Mutating a minibinder against an Algibacter arsenate reductase family protein

The target is an arsenate reductase family protein from unclassified Algibacter, possibly a single domain of it: MPELASSEREIILYYNPDKPSSSKTLGYAKGQGYILRDINIVTNIFTGTQLEELASKLNVTIEGLVNKEHKDFDEGLHDSCFSANDWIKVLQKNSKLLKEPIAIRGHQAMFIKTPSDLSRL

The starting design is a minibinder of 65 residues: QSMENLNPLDRYLARGFDRVLREMAEANASEEEEERIYRLFLRDVSPPLRAFLRERFREFQRARQ

This is the structural model for those sequences.
């Protein structure tokens, strides 16, 4: 049915309101008329299952979800041999370390480098 | 010294907790909000880390009285 496309039109957008580039992606999406579920990563509490699902959809490891350029990323972690479960705990205890923005539509997910990347979903 | 007895992950998480305490103080969080955040942070932490964080939180609470 063509109407299944409306349920596939919803974009889940993980963003950081404290970063202008991240906020620009949200504004662009609203301006284009996308149906959105915006998730503020600063206040969001992630479960291990949610993080596993994100990593799977993005085809990265849990470690691959971590923004190692973030000021809260401790330099002591460079040399750590952390497991996936350890990285889950890191992200659960500091959600601002999540790479962002992330956009999800149906079974597809991607990291957003520029707002127009949303048209590729 | 007490932090030196924590494994690397727990030591990182303990430093993260100190950051959370600072953020709560800066935001003038209510005692109820502070307790809620503390309890959430303690979920699924190791026994050594739990003991460390409990003592750190007590110190934080005393400093705010």
């Amino acid at each position: 049915m063509p109407e299944l496309a409306s349920s596939e039109r919803e974009i889940i957008l993980y963003y950081n309101p404290d970063k202008p580039s991240s906020s620009k992606t949200l504004g662009y999406a609203k301006g284009q008329g996308y149906i959105l579920r915006d998730i503020n990563i600063v206040t969001n509490i992630f479960t291990g299952t949610q993080l596993e699902e994100l990593a799977s959809k993005l085809n990265v490891t849990i470690e691959g979800l971590v923004n190692k350029e973030h000021k809260d990323f401790d330099e002591g972690l460079h040399d750590s041999c952390f497991s996936a479960n350890d990285w889950i705990k890191v992200l659960q205890k500091n959600s601002k370390l999540l790479k962002e923005p992330i956009a999800i539509r149906g079974h597809q997910a991607m990291f957003i480098k520029t707002p127009s990347d949303l048209s590729r979903l | 010294q007490s932090m030196e007895n924590l494994n690397p992950l727990d030591r990182y998480l303990a430093r993260g907790f100190d950051r959370v305490l600072r953020e709560m103080a800066e935001a003038n969080a209510s005692e109820e909000e502070e307790e809620r955040i503390y309890r959430l942070f303690l979920r699924d932490v190791s026994p050594p880390l739990r003991a460390f964080l409990r003592e750190r939180f007590r110190e934080f609470q005393r400093a705010r009285q």

The site on the target combines nonpolar residues (L77, F82, V90), acidic ones (D72, D74, D86) and lysines (K89, K93, K96). Along the binder's first helix, L9, Y12 and L13 rest against this surface, while R15, R19 and E23 form salt bridges to it. Binder F41 in the second helix, and R43 and D44 in the following loop, make backbone hydrogen bonds to target lysines.

All structures and outcomes here are computed, and none has been tested by experiment. Each variant is compared with the parent, meaning the best design so far.

1. Does Y12K damage the interface between binder and target? Yes, predicted binding suffers greatly. In the parent, Y12 of the first helix lies against target D74, L77 and V90 and hydrogen bonds to the backbone of D72. With lysine there, the binder has no reliable placement. A flexible, charged chain is probably a poor substitute for a ring that covers nonpolar surface. The starting design remains the parent.

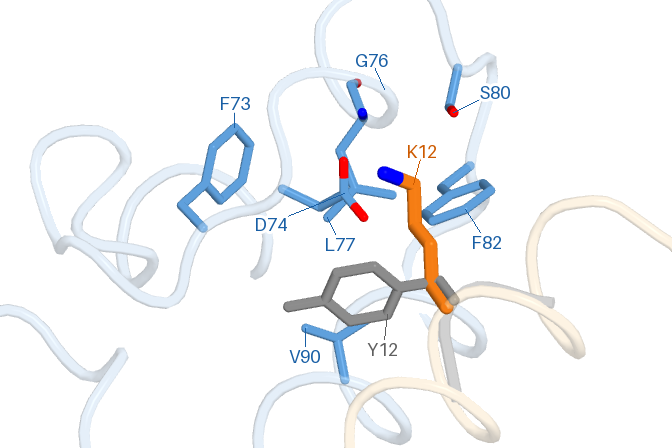
Y12K is laid onto the parent's pose near target D74, L77, F82 and V90, with the old side chain gray, the new one orange and target residues blue. Dashes in these pictures mark polar contacts in a single prediction; the discussion ignores those that don't recur across predictions.

2. Is the variant with Y12D and D44E expected to keep, gain or lose binding? It is likely to lose a great deal, and is set aside. Aspartate removes the ring at position 12 and would put a negative charge near target D72 and D74. Glutamate lengthens loop residue 44, whose backbone bonds to target K89 in the parent. No trustworthy pose emerges. The result for Y12K suggests that losing the tyrosine could be enough, though the two mutations are not separated here.

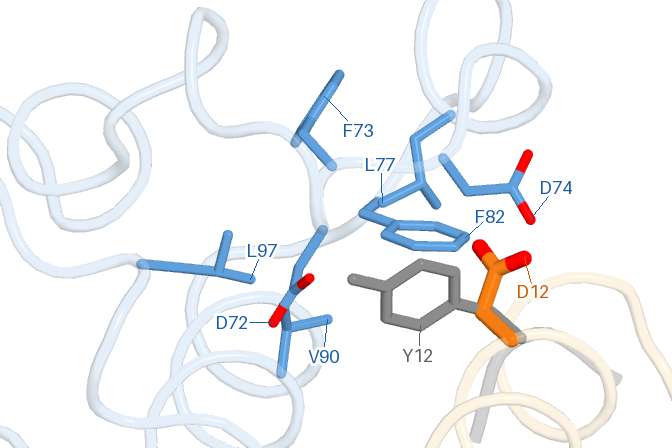
Y12D is laid onto the parent's pose, with target residues including D72, D74, L77 and V90.

3. Does the variant with R19H and F41E lose affinity for the target? Yes, predicted affinity falls sharply, and the parent stays. R19 in the first helix forms a salt bridge with target D72, which a shorter, mostly neutral histidine is unlikely to preserve. F41 in the second helix leans on target K93 and bonds to it through the backbone. Glutamate could in principle pair with that lysine, but it gives up the aromatic packing. The variant cannot be placed with confidence, and either mutation or both may be responsible.

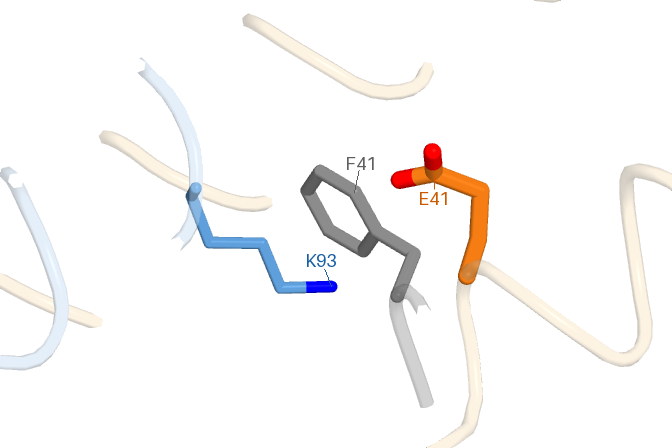
F41E is shown beside target K93.

4. Are L9F and Y12V together expected to increase affinity? No, little change is expected, although the binder adopts a different pose. In the parent, L9 contacts target F82 and D86, and Y12 covers target D74, L77 and V90. In the variant, F9 meets target Y28 and P115, while V12 meets target Y28, G31 and Q32. Because this is another surface, the similar result does not show that valine can replace tyrosine at the original site. Neither mutation is carried forward.

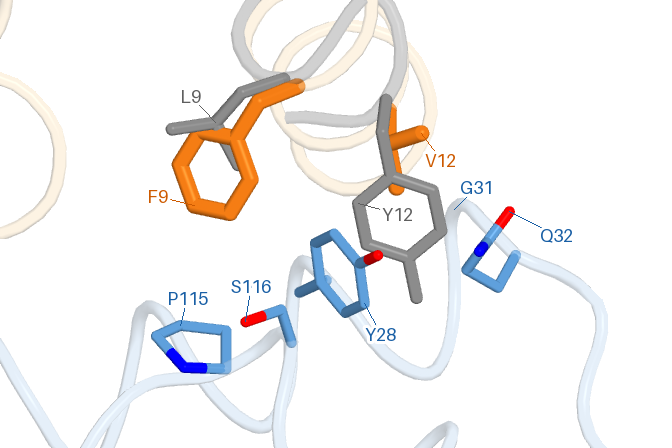
L9F and Y12V are shown with the parent laid onto the variant's pose, near target Y28, G31, Q32, P115 and S116.

5. Does L13E weaken or strengthen binding? It weakens predicted binding severely and is dropped. L13, in the first helix, rests against target K93. An acid beside a lysine may look attractive, yet the variant finds no dependable pose. Much of a lysine side chain is hydrocarbon, and leucine plausibly suits that stretch better than a carboxylate, which is costly to shield from water.

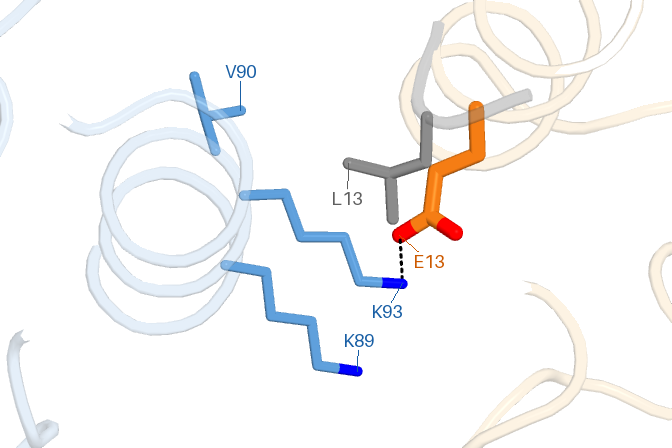
L13E is shown with target K89, V90 and K93.

6. Would L13M harm the interface? Yes, binding likely suffers, though less than with glutamate. Methionine keeps position 13 nonpolar, but the binder's placement is again uncertain, so nothing shows that the contact with target K93 survives. Shape seems to count as well as greasiness, with branched leucine perhaps fitting better than a longer, more flexible chain. The parent keeps L13.

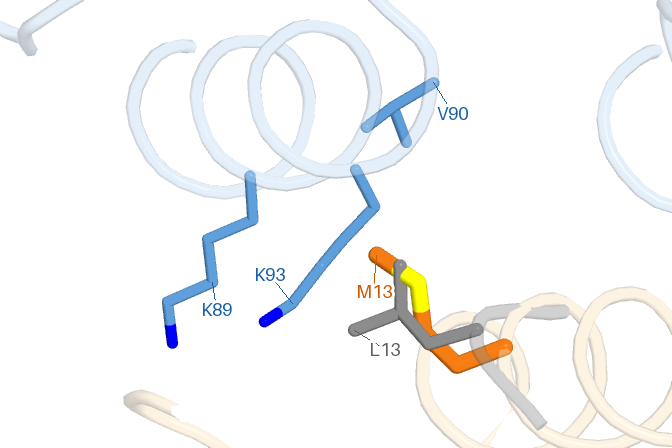
L13M is shown with target K89, V90 and K93.

7. Should the variant with L40A and D44M keep, gain or lose binding? It is likely to lose heavily, so the parent stands. L40 in the second helix only grazes target I45 and K93, and D44 bonds to target K89 through its backbone. The variant has no convincing pose, and these modest contacts do not readily explain so large a loss. Alanine might loosen the binder's own packing, or methionine might alter the loop and remove a useful charge near the target's lysines.

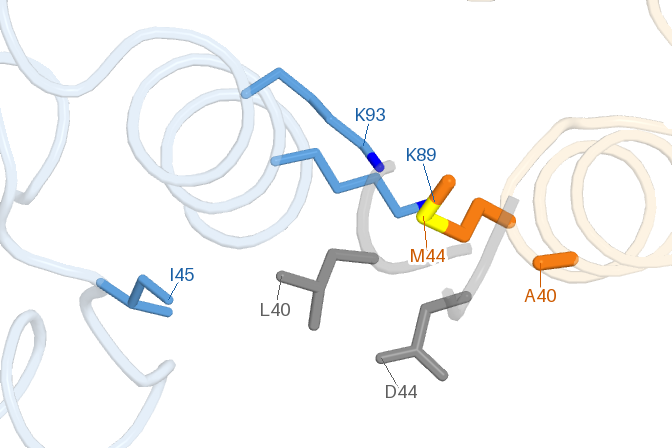
L40A and D44M are shown with target I45, K89 and K93.

8. Does the variant with P8L and L9A lose affinity? Yes, a large loss is predicted, and both mutations are discarded. Early in the parent's first helix, P8 brushes target F82, while L9 sits against target F82 and D86. The variant does not settle into a credible pose. Alanine is probably too short to reach the surface that leucine covers, and replacing proline may change how the helix begins, but their shares cannot be told apart.

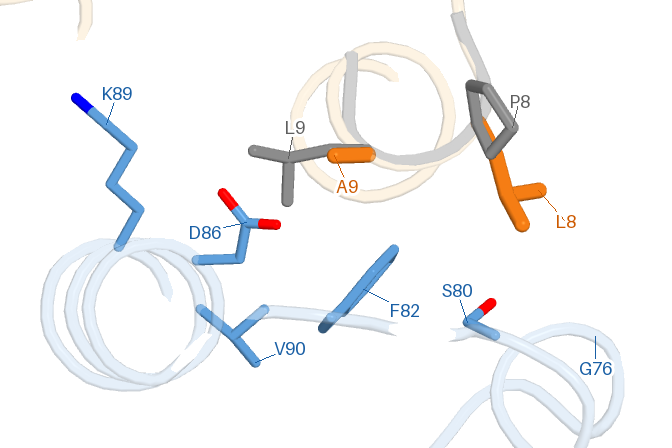
P8L and L9A are laid onto the parent's pose, with target residues including F82, D86, K89 and V90.

9. Is E23R expected to increase the binder's affinity? No, it is expected to stay about the same. E23, in the first helix, forms a salt bridge with target K96. Arginine pairs with target D72 instead, and binder R19 gains a hydrogen bond to the backbone of D72. However, R23 also lies near the positive charges of target K71 and K96, so the gains and costs may cancel. The parent keeps E23.

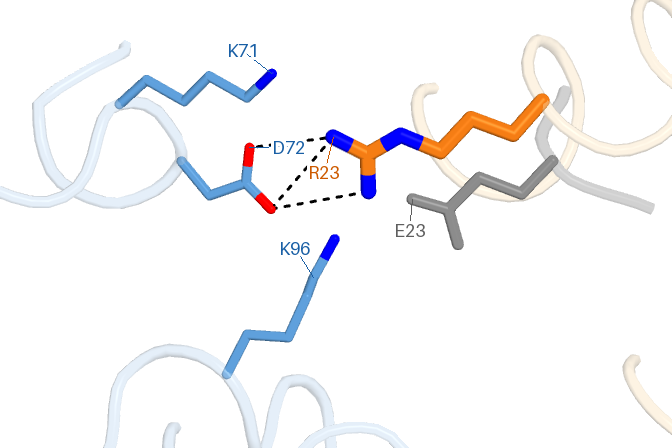
E23R is shown with target K71, D72 and K96.

10. Does V45I weaken or strengthen binding? It strengthens predicted binding, and this variant becomes the parent. Loop residue 45 makes only glancing contact with target K93, whether it is valine or isoleucine. Elsewhere, binder L9 gains contact with target K89, while Y12 loses its hydrogen bond to the backbone of target D72. The contacts do not clearly explain the gain, though the larger side chain may adjust how the loop and helices sit together.

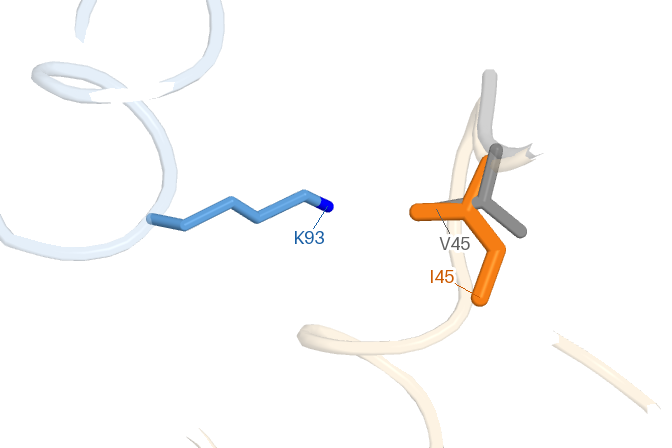
V45I is shown beside target K93.

11. Does R11K damage the interface? No, binding likely holds at about the level of the V45I parent. Position 11 lies in the first helix, but neither arginine nor lysine makes a lasting contact with the target. Keeping the positive charge at such a position presumably disturbs little. The mutation is not adopted.

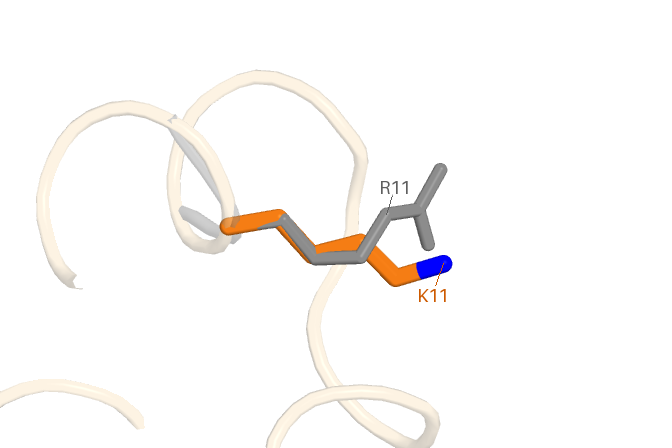
R11K is shown with no target residue close enough to be drawn.

12. Is the E34Q variant expected to keep, gain or lose binding? It is likely to keep it. Residue 34, in the second helix, has no consistent target partner as either an acid or an amide, which may be why removing its charge matters little. Binder L9 loses its contact with target K89 at no evident cost, a reason for caution in crediting that contact for the effect of V45I. The parent is unchanged.

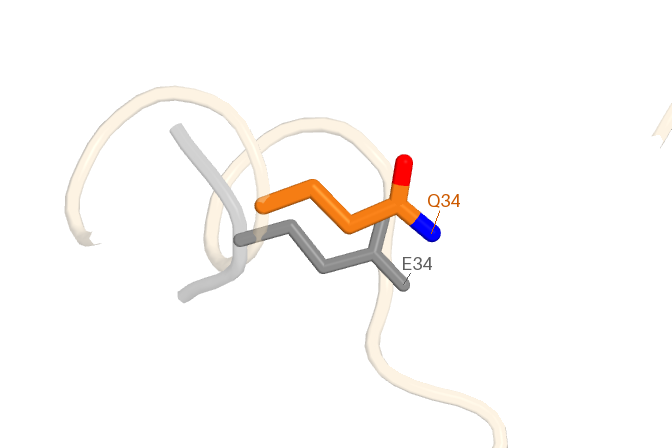
E34Q is shown with no target residue close enough to be drawn.

13. Does the variant with L9K and D44E lose affinity? Yes, predicted affinity drops steeply, and the parent is retained. L9 had nestled against target F82, D86 and K89, whereas K9 holds no stable contact. The binder takes a different pose, in which residue 44 exchanges its backbone bond to target K89 for a hydrogen bond to target Y15 and packing against Y15 and L26. Lysine plausibly fits poorly beside target F82 and K89, but D44E is never tried alone and may contribute.

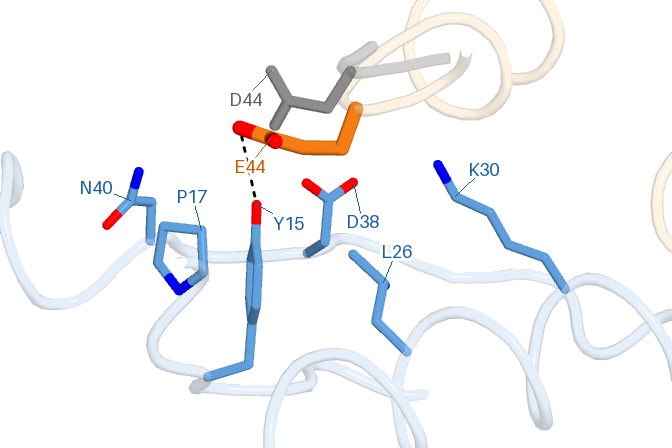
D44E is shown with the parent laid onto the variant's pose, near target residues including Y15, P17, L26 and K30.

14. Are L13I and R15Q expected to increase affinity? No, a decrease is expected, and neither is kept. In this parent L13 touches target K89 and K93, but isoleucine reaches only K93. One turn or so along the same helix, R15 forms a salt bridge with target D74, which glutamine merely skims. Binder L9 also loses contact with target K89, and F41 and D44 lose their backbone bonds to target K93 and K89. New hydrogen bonds, from Y12 to the backbone of target D72 and from the backbone of L40 to target K93, apparently do not compensate. The lost charge pair, the altered branching or both could be the cause.

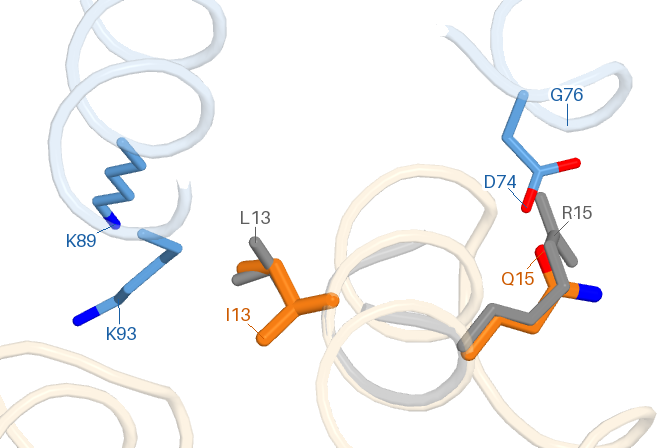
L13I and R15Q are shown with target D74, G76, K89 and K93.

15. Do N5G and G16H weaken or strengthen binding? They strengthen predicted binding greatly, and both join V45I in the new parent. Loop residue 5 has no regular contact with the target before or after. G16 in the first helix has none either, but histidine there hydrogen bonds to the backbone of target K93 and both bonds to and rests on target N94. Binder Y12 regains its bond to the backbone of target D72 and adds one to N94, R19 gains a salt bridge with target D74, and E23 no longer sits close to the like charge of D72. The contacts point to histidine filling unused space with a ring able to form hydrogen bonds, and replacing glycine may also steady the helix. Still, no variant separates G16H from N5G.

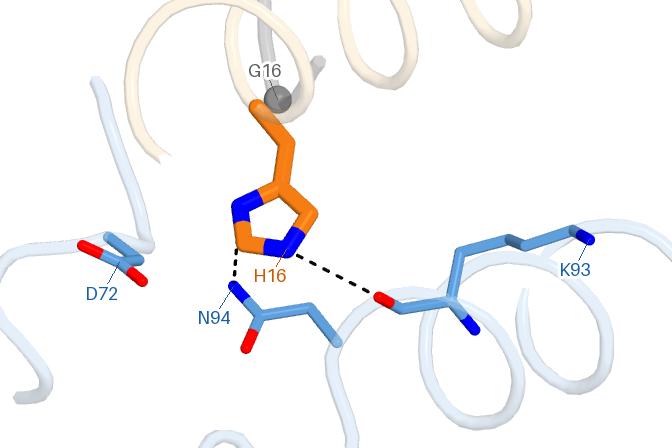
G16H is shown with target D72, K93 and N94.

16. Would R11K harm the interface in this new parent? No, binding likely holds here too. As before, neither side chain engages the target in a sustained way, so the changes nearby in the helix appear to give position 11 no new role. The parent keeps arginine.

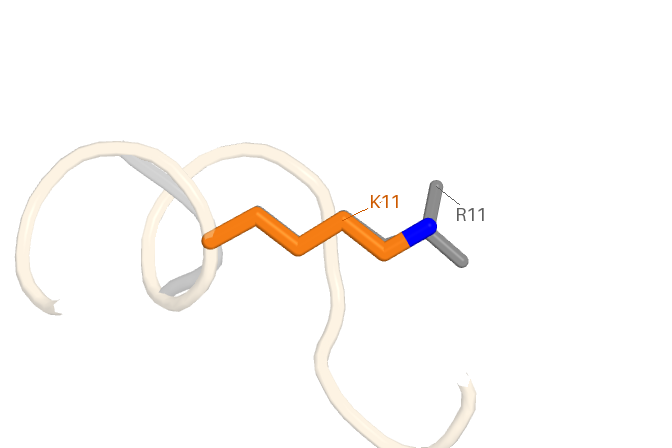
R11K is shown on the binder, with no target residue near enough to draw.

17. Should the E34A variant keep, gain or lose binding? It is likely to keep about the same binding, and the parent stays. Neither glutamate nor alanine at this position in the second helix has a persistent target contact. Alanine suits helices, and together with E34Q the result suggests that the interface needs neither the charge nor the length of this side chain.

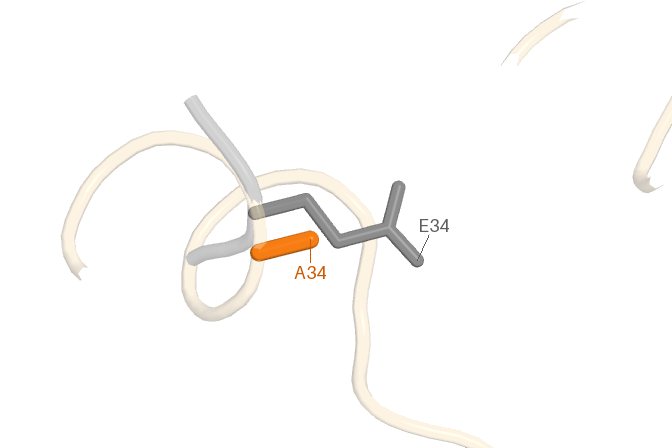
E34A is shown on the binder, with no target residue near enough to draw.

The best design overall is variant 15, which carries N5G, G16H and V45I: QSMEGLNPLDRYLARHFDRVLREMAEANASEEEEERIYRLFLRDISPPLRAFLRERFREFQRARQ

Its interface is modelled with confidence, and it is predicted to bind far better than the starting design.

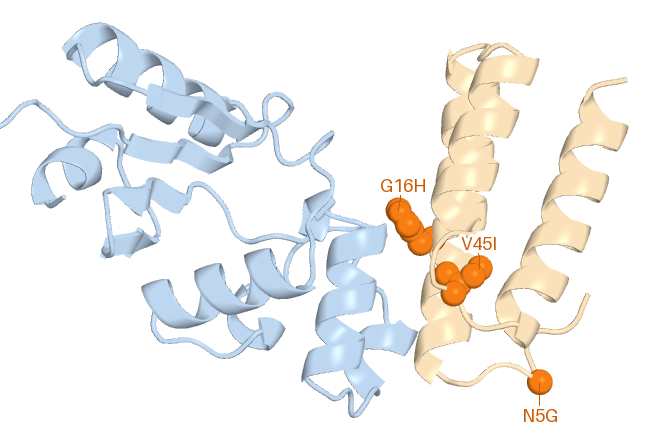
The whole final complex is shown with the target pale blue, the binder pale orange and the side chains that differ from the start as orange spheres.

What does this target want from a binder? The predictions favor a first helix with leucine at 9 against target F82, D86 and K89, tyrosine at 12 over target D74, L77 and V90, and leucine at 13 along target K93. They favor histidine at 16, introduced together with glycine at 5, where it reaches target N94 and the backbone of K93. Arginines at 15 and 19 complement the target's acidic loop at D72 and D74, although their replacements are only tried alongside other mutations.

Beyond that helix, the favored design packs F41 against target K93 and offers the backbone of residues 40, 41, 43 and 44 to target K93 and K89, with isoleucine preferred to valine at 45. There is latitude at binder positions 11 and 34, and position 23 accepts either glutamate or arginine.

The predictions argue against lysine at 12 and against glutamate or even methionine at 13. On the less direct evidence of paired mutations, they also discourage an acid at 12 or 41, alanine or lysine at 9, and changing L40 and D44 together. A charge that seems to match a nearby target residue is not a safe trade for a well-fitted nonpolar side chain.